Q: What is the target, and where does the binder sit?

A: The target is the enamine deaminase RidA from unclassified Deltaproteobacteria, possibly one domain of it. The site combines a helical surface, rich in hydrophobic and basic side chains, with a loop near the N-terminus. All structures and binding effects here are computed predictions, not measurements.

Q: The target sequence is: MRKSIGKVYHAGGRMPWGEGAVARGTFVFLSGTTGRDPETDLCPPSMGEQTLMCWDRIKESLEKVGTSCKNIVQRVTYVTDMDEWFSHGLLFQNRWMAKNCPELLDDEPGSALIGVTRLALREMKVEIMVVAVIPE

The starting minibinder, 89 residues long, is: GLDVKILKAKESEDGRRGHFEVEVKDDDNRVILYVIIYSNGNFIIQMLKIEDLNGDDDDDELNKFLEKIAAERYKIVEKILELRRRRRR

Backbone model:
Amino acid sequence: MRKSIGKVYHAGGRMPWGEGAVARGTFVFLSGTTGRDPETDLCPPSMGEQTLMCWDRIKESLEKVGTSCKNIVQRVTYVTDMDEWFSHGLLFQNRWMAKNCPELLDDEPGSALIGVTRLALREMKVEIMVVAVIPE
Amino acid sequence: GLDVKILKAKESEDGRRGHFEVEVKDDDNRVILYVIIYSNGNFIIQMLKIEDLNGDDDDDELNKFLEKIAAERYKIVEKILELRRRRRR
């Protein structure tokens, strides 16, 4: 079982994140995933492209253990430039989700968004860490 | 260029934010954006849905369009604010 707690509102306006999720089952804790392409060992130049790579890699990792992105219960996003995230990275994330997992847009997990000075390599702009469930 | 049209607009209860549902399109592409614009000038752009005017879901074309939206983000926000001021008068 996996269920979103619900939408978040501030001063009557809907926020682009959910309050959290409740789940029962086997939990999957992924390492943080960056936009580095595992075949080339390079990051695409834009934050949006790195975000697409993060989500493709997360999807693949979850599928290896018999679950999928719709069963994500918590997500932490680390970015090196918060303004670039809100005008570029988030746009590409939502495009990825609309195509590949619309449940993440409508039945949101818990989440946090955190700005950092840098990630492990200087070209890295985004890193995403998720917890998912294999529901019972 | 990009054509911007406000579909819905709502002000937060404290008056510090505008919430806008906007259509942004060019000759080949159309998206509906959800945009939050703060009184201090900060903004958040989130895509609500994709509407392909040609009926194709071409990932490369869409990604180029989204890159164009990101590159022109300040112009899009200025257009939203200008359109909002005209409607208030």
């Amino acid at each position: 079982m996996r269920k979103s707690i619900g939408k978040v509102y501030h001063a009557g306006g809907r926020m682009p994140w959910g309050e959290g999720a409740v789940a029962r089952g086997t939990f999957v804790f992924l390492s943080g995933t960056t936009g580095r392409d595992p075949e080339t060992d390079l990051c695409p130049p834009s934050m949006g492209e790195q975000t697409l790579m993060c989500w493709d890699r997360i999807k693949e990792s979850l599928e290896k253990v018999g679950t999928s992105c719709k069963n994500i219960v918590q997500r932490v996003t680390y970015v090196t430039d918060m303004d670039e995230w809100f005008s570029h990275g988030l746009l590409f994330q939502n495009r990825w989700m609309a195509k590949n997992c619309p449940e993440l847009l409508d039945d949101e997990p818990g989440s946090a968004l955190i700005g950092v000075t840098r990630l492990a390599l200087r070209e890295m702009k985004v890193e995403i860490m998720v917890v998912a469930v294999i529901p019972e | 260029g990009l054509d911007v049209k406000i579909l819905k607009a709502k002000e937060s209860e404290d008056g510090r934010r505008g919430h806008f549902e906007v259509e942004v399109k060019d000759d080949d592409n159309r998206v509906i954006l959800y945009v939050i614009i703060y009184s201090n000038g900060n903004f958040i752009i989130q895509m609500l849905k994709i509407e392909d005017l040609n009926g194709d879901d071409d990932d490369d074309e869409l990604n180029k369009f989204l890159e164009k939206i990101a590159a022109e983000r300040y112009k899009i926000v200025e257009k939203i604010l200008e359109l909002r001021r005209r409607r208030r008068r």

How do they meet?

A: The binder's fourth strand runs along target Phe86 to Arg95, and its helix covers target His88, Leu91, Phe92 and Arg95. A binder loop and the second strand meet target His10 to Gly13. Each candidate is compared with the baseline, the best design so far.

Q: What does L33M+Q46M+A70E do?

A: It scores far below the baseline and is dropped. In the starting binder, Leu33 grazes target Leu91, Gln46 rests on target Leu90, and Ala70 in the helix sits against target His88. The candidate has no reliable pose. Glutamate may be too large for the alanine's place, but no edit is isolated.

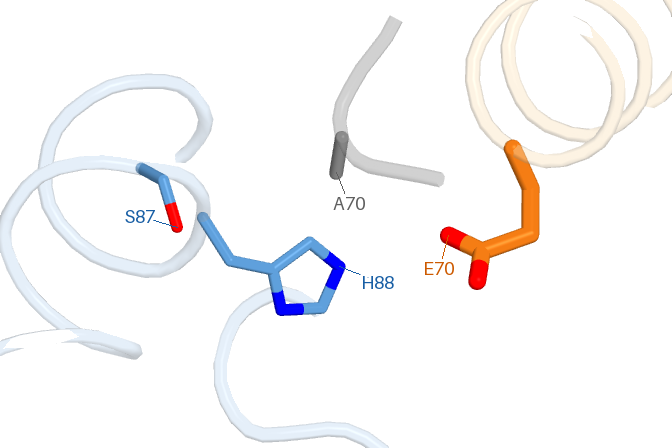
A70E laid onto the earlier pose near target Ser87 and His88, with the old side chain gray, the new one orange and target residues blue. Here and below, any dashes link polar atoms that lie close in one sampled model; some don't hold up in repeat predictions, and the text doesn't count them.

Q: What about M47T?

A: The predicted effect is negative, so Met47 stays. From the binder's fourth strand it reaches target Leu91 and Arg95. Short, branched threonine probably cannot cover the same surface, although the candidate's placement is too uncertain to tell.

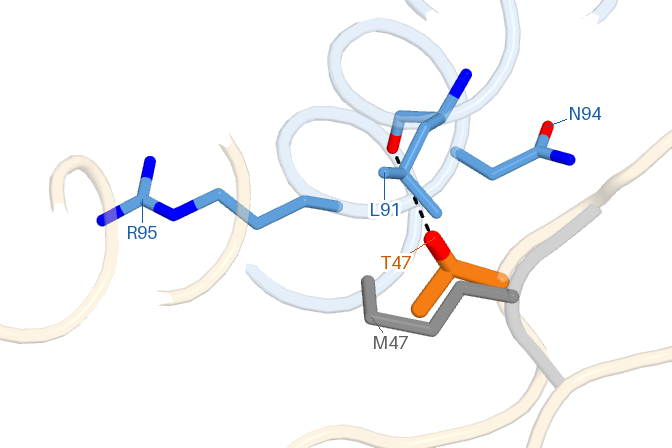
M47T beside target Leu91, Asn94 and Arg95.

Q: And E13D+D14Y+Y34W?

A: This is expected to be a weaker binder and is set aside. In the binder loop, Glu13 has a backbone hydrogen bond with target Ala11, which Asp14 also touches; their replacements only brush it. Trp34, on the third strand, gains contact with target Arg14 and Pro16. The looser loop may outweigh that gain.

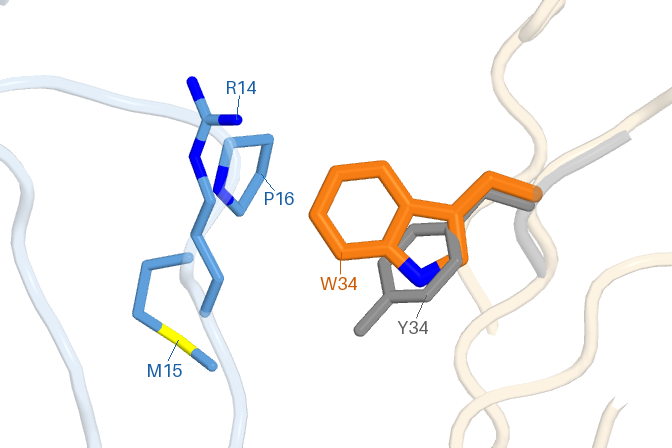
Y34W beside target Arg14, Met15 and Pro16.

Q: How does D59Y fare?

A: It scores about level with the baseline, which stays. Asp59 in the binder helix forms salt bridges with target Arg95 and Lys99, whereas tyrosine lies against them. Binder Asn63 loses its hydrogen bond to that arginine, but binder Asp56 gains a salt bridge to the lysine, so gains and losses may cancel.

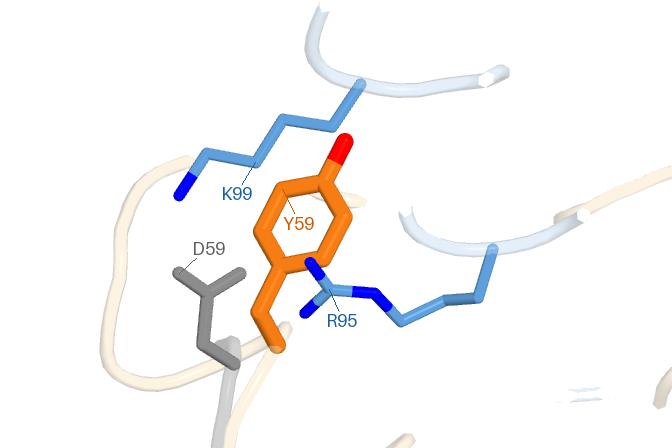
D59Y with target Arg95 and Lys99.

Q: What happens with Y34F+Q46K+N63M?

A: It scores below the baseline and is not kept. Binder Tyr34 skims target Arg14, Gln46 meets target Leu90, and Asn63 touches target Phe92 while hydrogen bonding to target Arg95. Methionine is poorly suited to that bond, but with combined edits and no dependable pose, the cause stays open.

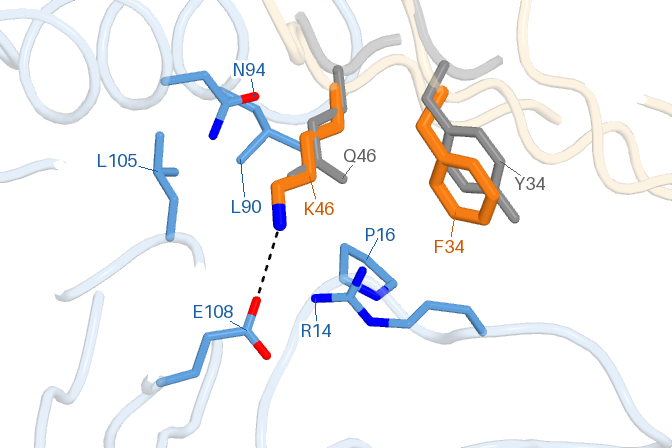
Q46K and Y34F with target residues including Arg14, Pro16 and Leu90.

Q: What does I45L do?

A: The predicted effect is positive, making this the baseline. Ile45, on the binder's fourth strand, has a backbone hydrogen bond with target Phe86 and touches target Ser87. Leucine instead makes light contact with target Phe86, Leu90 and Leu91. Binder Met47 gains target Asn94, and binder Glu67 no longer sits close to the like-charged target Glu49. The benefit may come from this resettling, since the leucine's own contacts do not explain it.

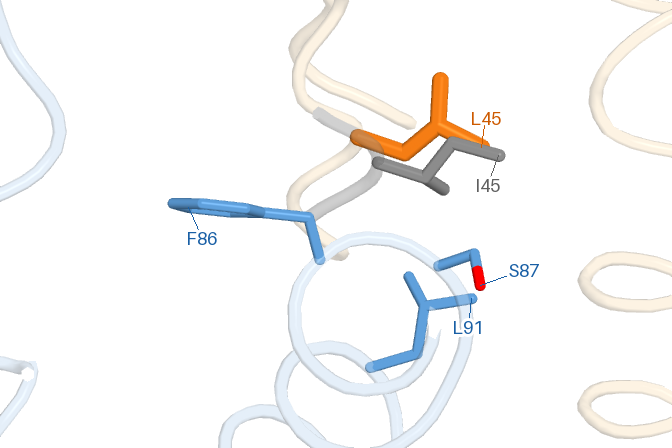
I45L beside target Phe86, Ser87 and Leu91.

Q: And Y34Q+E67Y?

A: It is expected to be a much weaker binder and is discarded. In the baseline, binder Tyr34 hydrogen bonds to the backbone of target Arg14, and Glu67 in the helix bonds to target His88. Both links may be disrupted, though the candidate cannot be placed reliably.

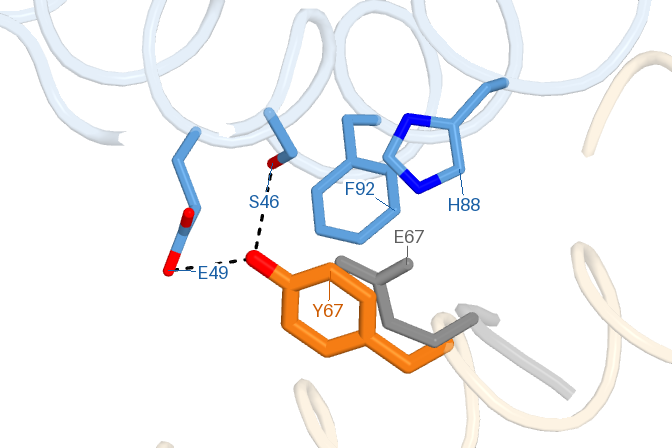
E67Y among target Ser46, Glu49, His88 and Phe92.

Q: How about K10L+E67I?

A: This scores far below the baseline, which stands. Lys10, on the binder's first strand, donates a hydrogen bond to the backbone of target Gly12, which leucine merely grazes. Binder Ile67 still meets target Phe92 but loses target His88. Each edit removes a polar link, plausibly explaining the drop.

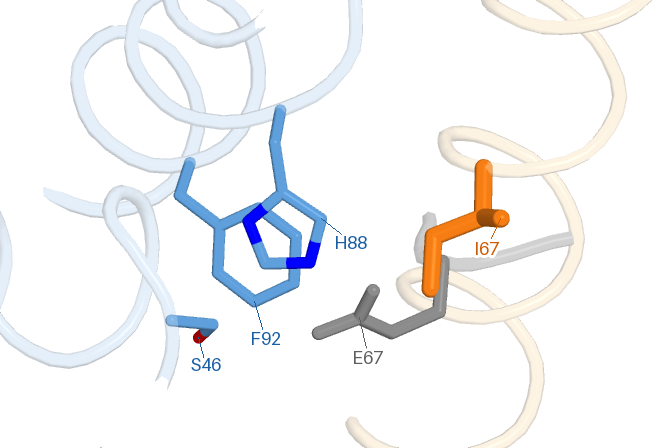
E67I with target Ser46, His88 and Phe92.

Q: What comes of L66K?

A: The predicted effect is strongly negative, so Leu66 stays. From the binder helix it nestles among target Leu91, Phe92 and Arg95. No trustworthy pose emerges for lysine, which would presumably bury a positive charge in a hydrophobic patch beside an arginine.

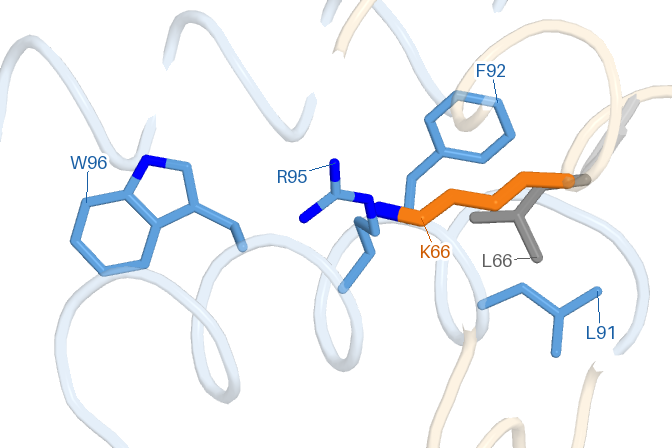
L66K laid onto the earlier pose, with target Leu91, Phe92, Arg95 and Trp96.

Q: What about G18L+H19F+M47T?

A: It scores below the baseline and is dropped. On the binder's second strand, position 18 has no lasting target contact either way, while Phe19 keeps target Gly13 and adds Ala11. Binder Thr47 trades packing against target Asn94 and Arg95 for a backbone hydrogen bond to the former. Binder Glu13 and Arg17 also lose their hydrogen bonds to the target. M47T is a likely contributor, given its result alone.

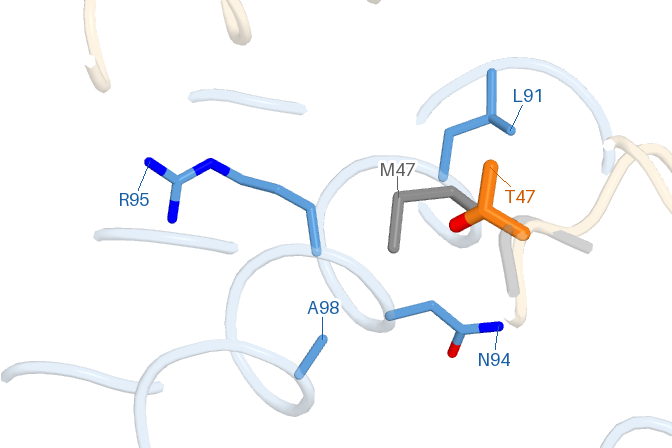
M47T near target Leu91, Asn94, Arg95 and Ala98.

Q: And L66F+I69T+R73S, all in the binder helix?

A: That is expected to be a weaker binder, so the baseline holds. Phe66 keeps leucine's partners, and position 69 still only skims target Leu91. Ser73 lacks arginine's hydrogen bond to target Ser87. Binder Asp59 loses its salt bridge to target Arg95, and binder Glu67 again approaches target Glu49. The helix may shift, but no single edit can be blamed.

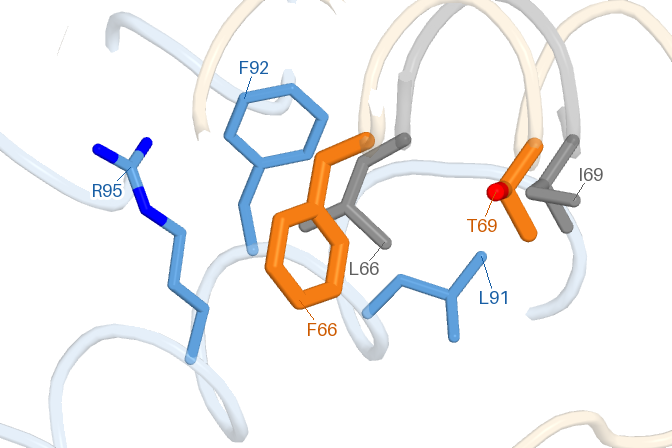
L66F and I69T with target Leu91, Phe92 and Arg95.

Q: How does Y34F+L45V do?

A: It scores far below the baseline and is not carried forward. Without the hydroxyl, binder Phe34 leans on target Arg14 but cannot hydrogen bond to its backbone. Binder Val45, like leucine, makes only glancing contacts. The lost bond, the shorter side chain or both could be responsible.

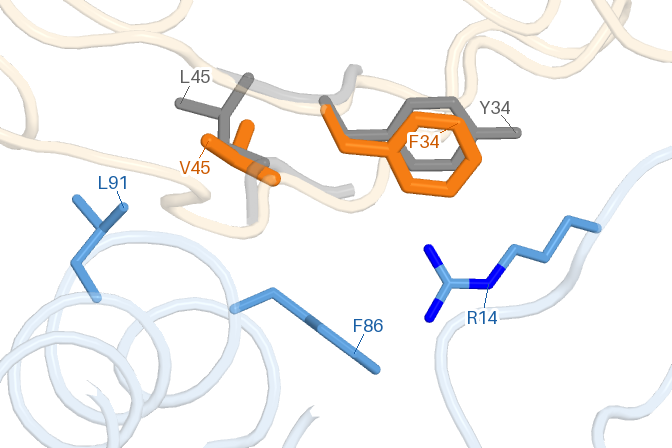
L45V and Y34F with target Arg14, Phe86 and Leu91.

Q: What does E13Y+D59N give?

A: It is expected to be a stronger binder and becomes the baseline. Binder Tyr13 retains the backbone bond to target Ala11 and the contact with target Gly12. Binder Asn59 replaces the salt bridges with a hydrogen bond to target Arg95. The fourth strand gains packing against target Pro16, Ser87 and Leu90, which may account for the improvement, although binder Tyr34 loses its hydrogen bond. Neither edit can be credited alone.

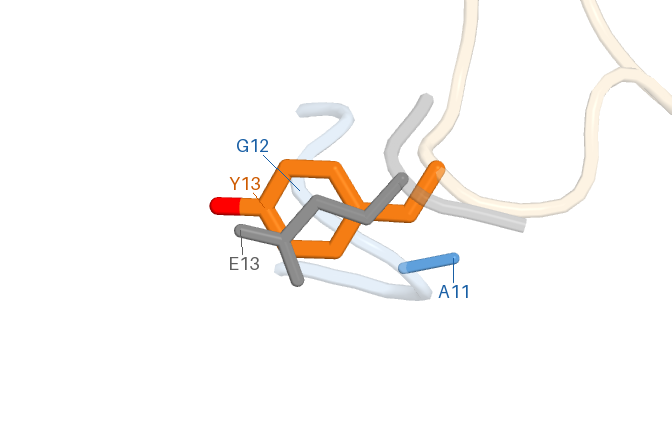
E13Y beside target Ala11 and Gly12.

Q: What about S12R+R17N+E67S?

A: The predicted effect is strongly negative, and the edits are dropped. Ser12 in the binder loop has only faint contacts, but binder Arg17 hydrogen bonds to the backbone of target His10, and Glu67 to target Ser46 and His88. Shorter side chains may not reach those partners, though the new pose is uncertain.

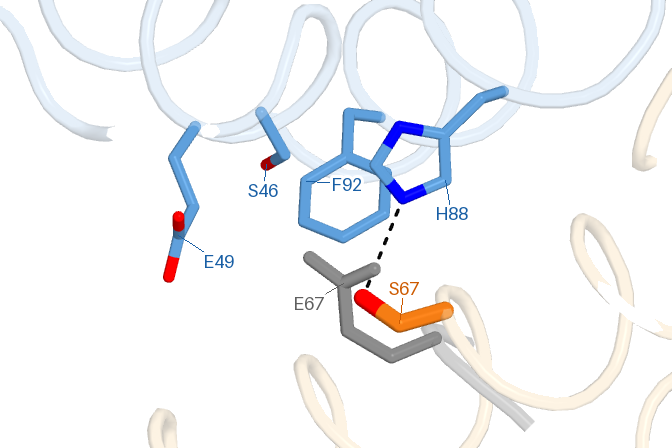
E67S among target Ser46, Glu49, His88 and Phe92.

Q: And H19F+D52A+R73S?

A: This scores far above the baseline and replaces it. Binder Phe19 lies against target Gly13 as histidine does, position 52 on the fourth strand makes no stable contact, and Ser73 gives up the hydrogen bond to target Ser87. These contacts do not explain the gain. Elsewhere, binder Tyr34 regains its bond to target Arg14, Ile36 meets target Met15, and Phe43 meets target Ser87, while Arg17 leaves target His10. The sheet may therefore sit more snugly. H19F and R73S each also occur in a lower-scoring candidate, so accompanying edits matter.

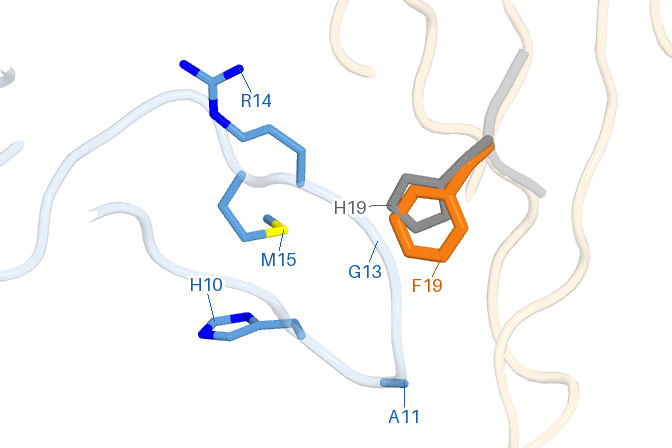
H19F with target His10, Ala11, Gly13, Arg14 and Met15.

Q: How does L45R+E67H fare?

A: It is expected to be a far weaker binder and is discarded. Binder Leu45 now has a backbone bond with target Phe86 and rests against target Ser87 and Leu91, probably a poor setting for a charge. Histidine may also fail to reproduce the hydrogen bonds of binder Glu67. There is no reliable pose to confirm either idea.

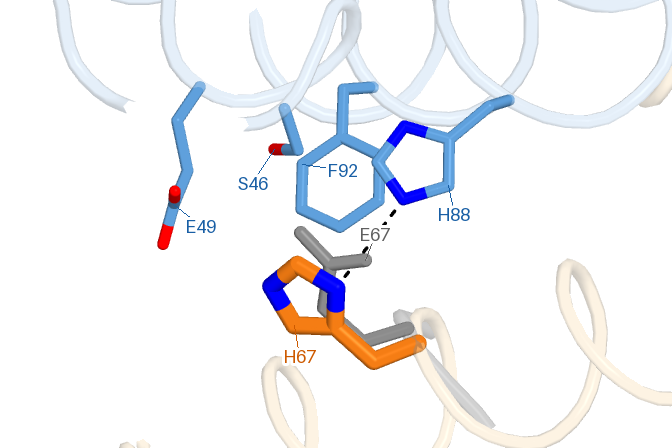
E67H near target Ser46, Glu49, His88 and Phe92.

Q: What does A70R do?

A: It scores far below the baseline, so binder Ala70 stays. Its methyl group fits against target His88, and the arginine candidate cannot be placed with confidence. Since the candidate with glutamate here also falls sharply, lack of room seems a likelier cause than the sign of the charge.

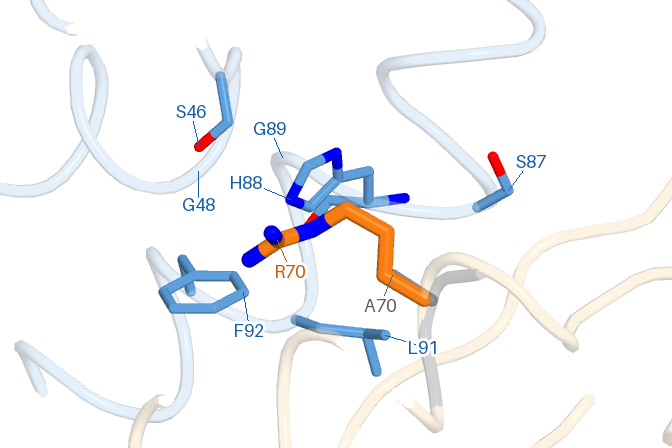
A70R laid onto the earlier pose, with target residues including Ser87, His88 and Phe92.

Q: And E67R?

A: The predicted effect is large and negative, so binder Glu67 stays. Arginine turns the repulsion from target Glu49 into a salt bridge and keeps contact with target Phe92, but loses the hydrogen bonds to target Ser46 and His88. Those bonds seem to matter more than charge pairing, consistent with every candidate that replaces this glutamate.

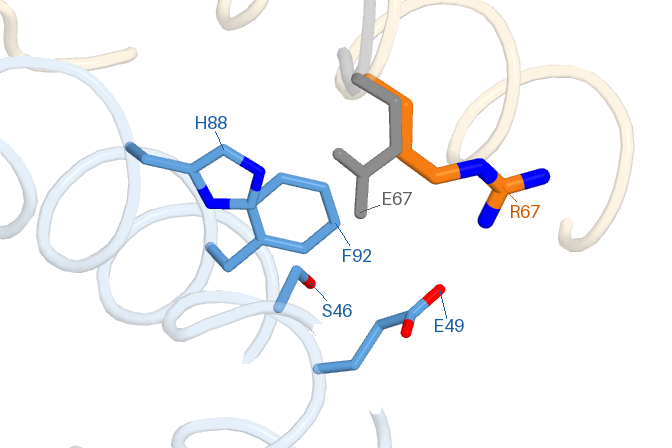
E67R among target Ser46, Glu49, His88 and Phe92.

Q: Which design is best overall?

A: The one carrying E13Y+H19F+I45L+D52A+D59N+R73S. It scores far above the start and has a confidently predicted interface.

Its sequence is: GLDVKILKAKESYDGRRGFFEVEVKDDDNRVILYVIIYSNGNFILQMLKIEALNGDDDNDELNKFLEKIAAESYKIVEKILELRRRRRR

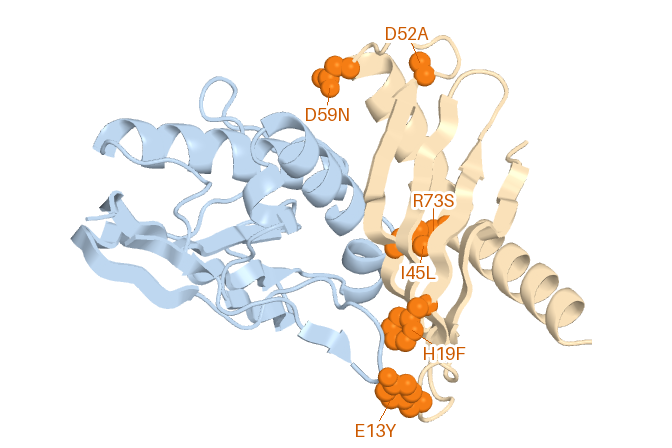
The final complex, with the target pale blue, the binder pale orange and side chains that differ from the start as orange spheres.

Q: What does this target want from a binder?

A: On the binder helix, the predictions favor leucine at 66 against target Leu91 and Phe92, glutamate at 67 bonding to target Ser46 and His88, and a small alanine at 70. Asparagines at 59 and 63 hydrogen bond to target Arg95, and position 59 needs no negative charge.

On the binder sheet, they favor leucine at 45 and a long methionine at 47 against the target's helical surface. Tyrosine at 34 offers a hydroxyl to the backbone of target Arg14, and aromatic residues at binder positions 13 and 19 suit the same target loop, though that evidence comes from combined edits.

They disfavor positive charge at binder position 66 and probably 45, bulk at 70, threonine at 47, and giving up the hydrogen bonds of Glu67, even for a salt bridge.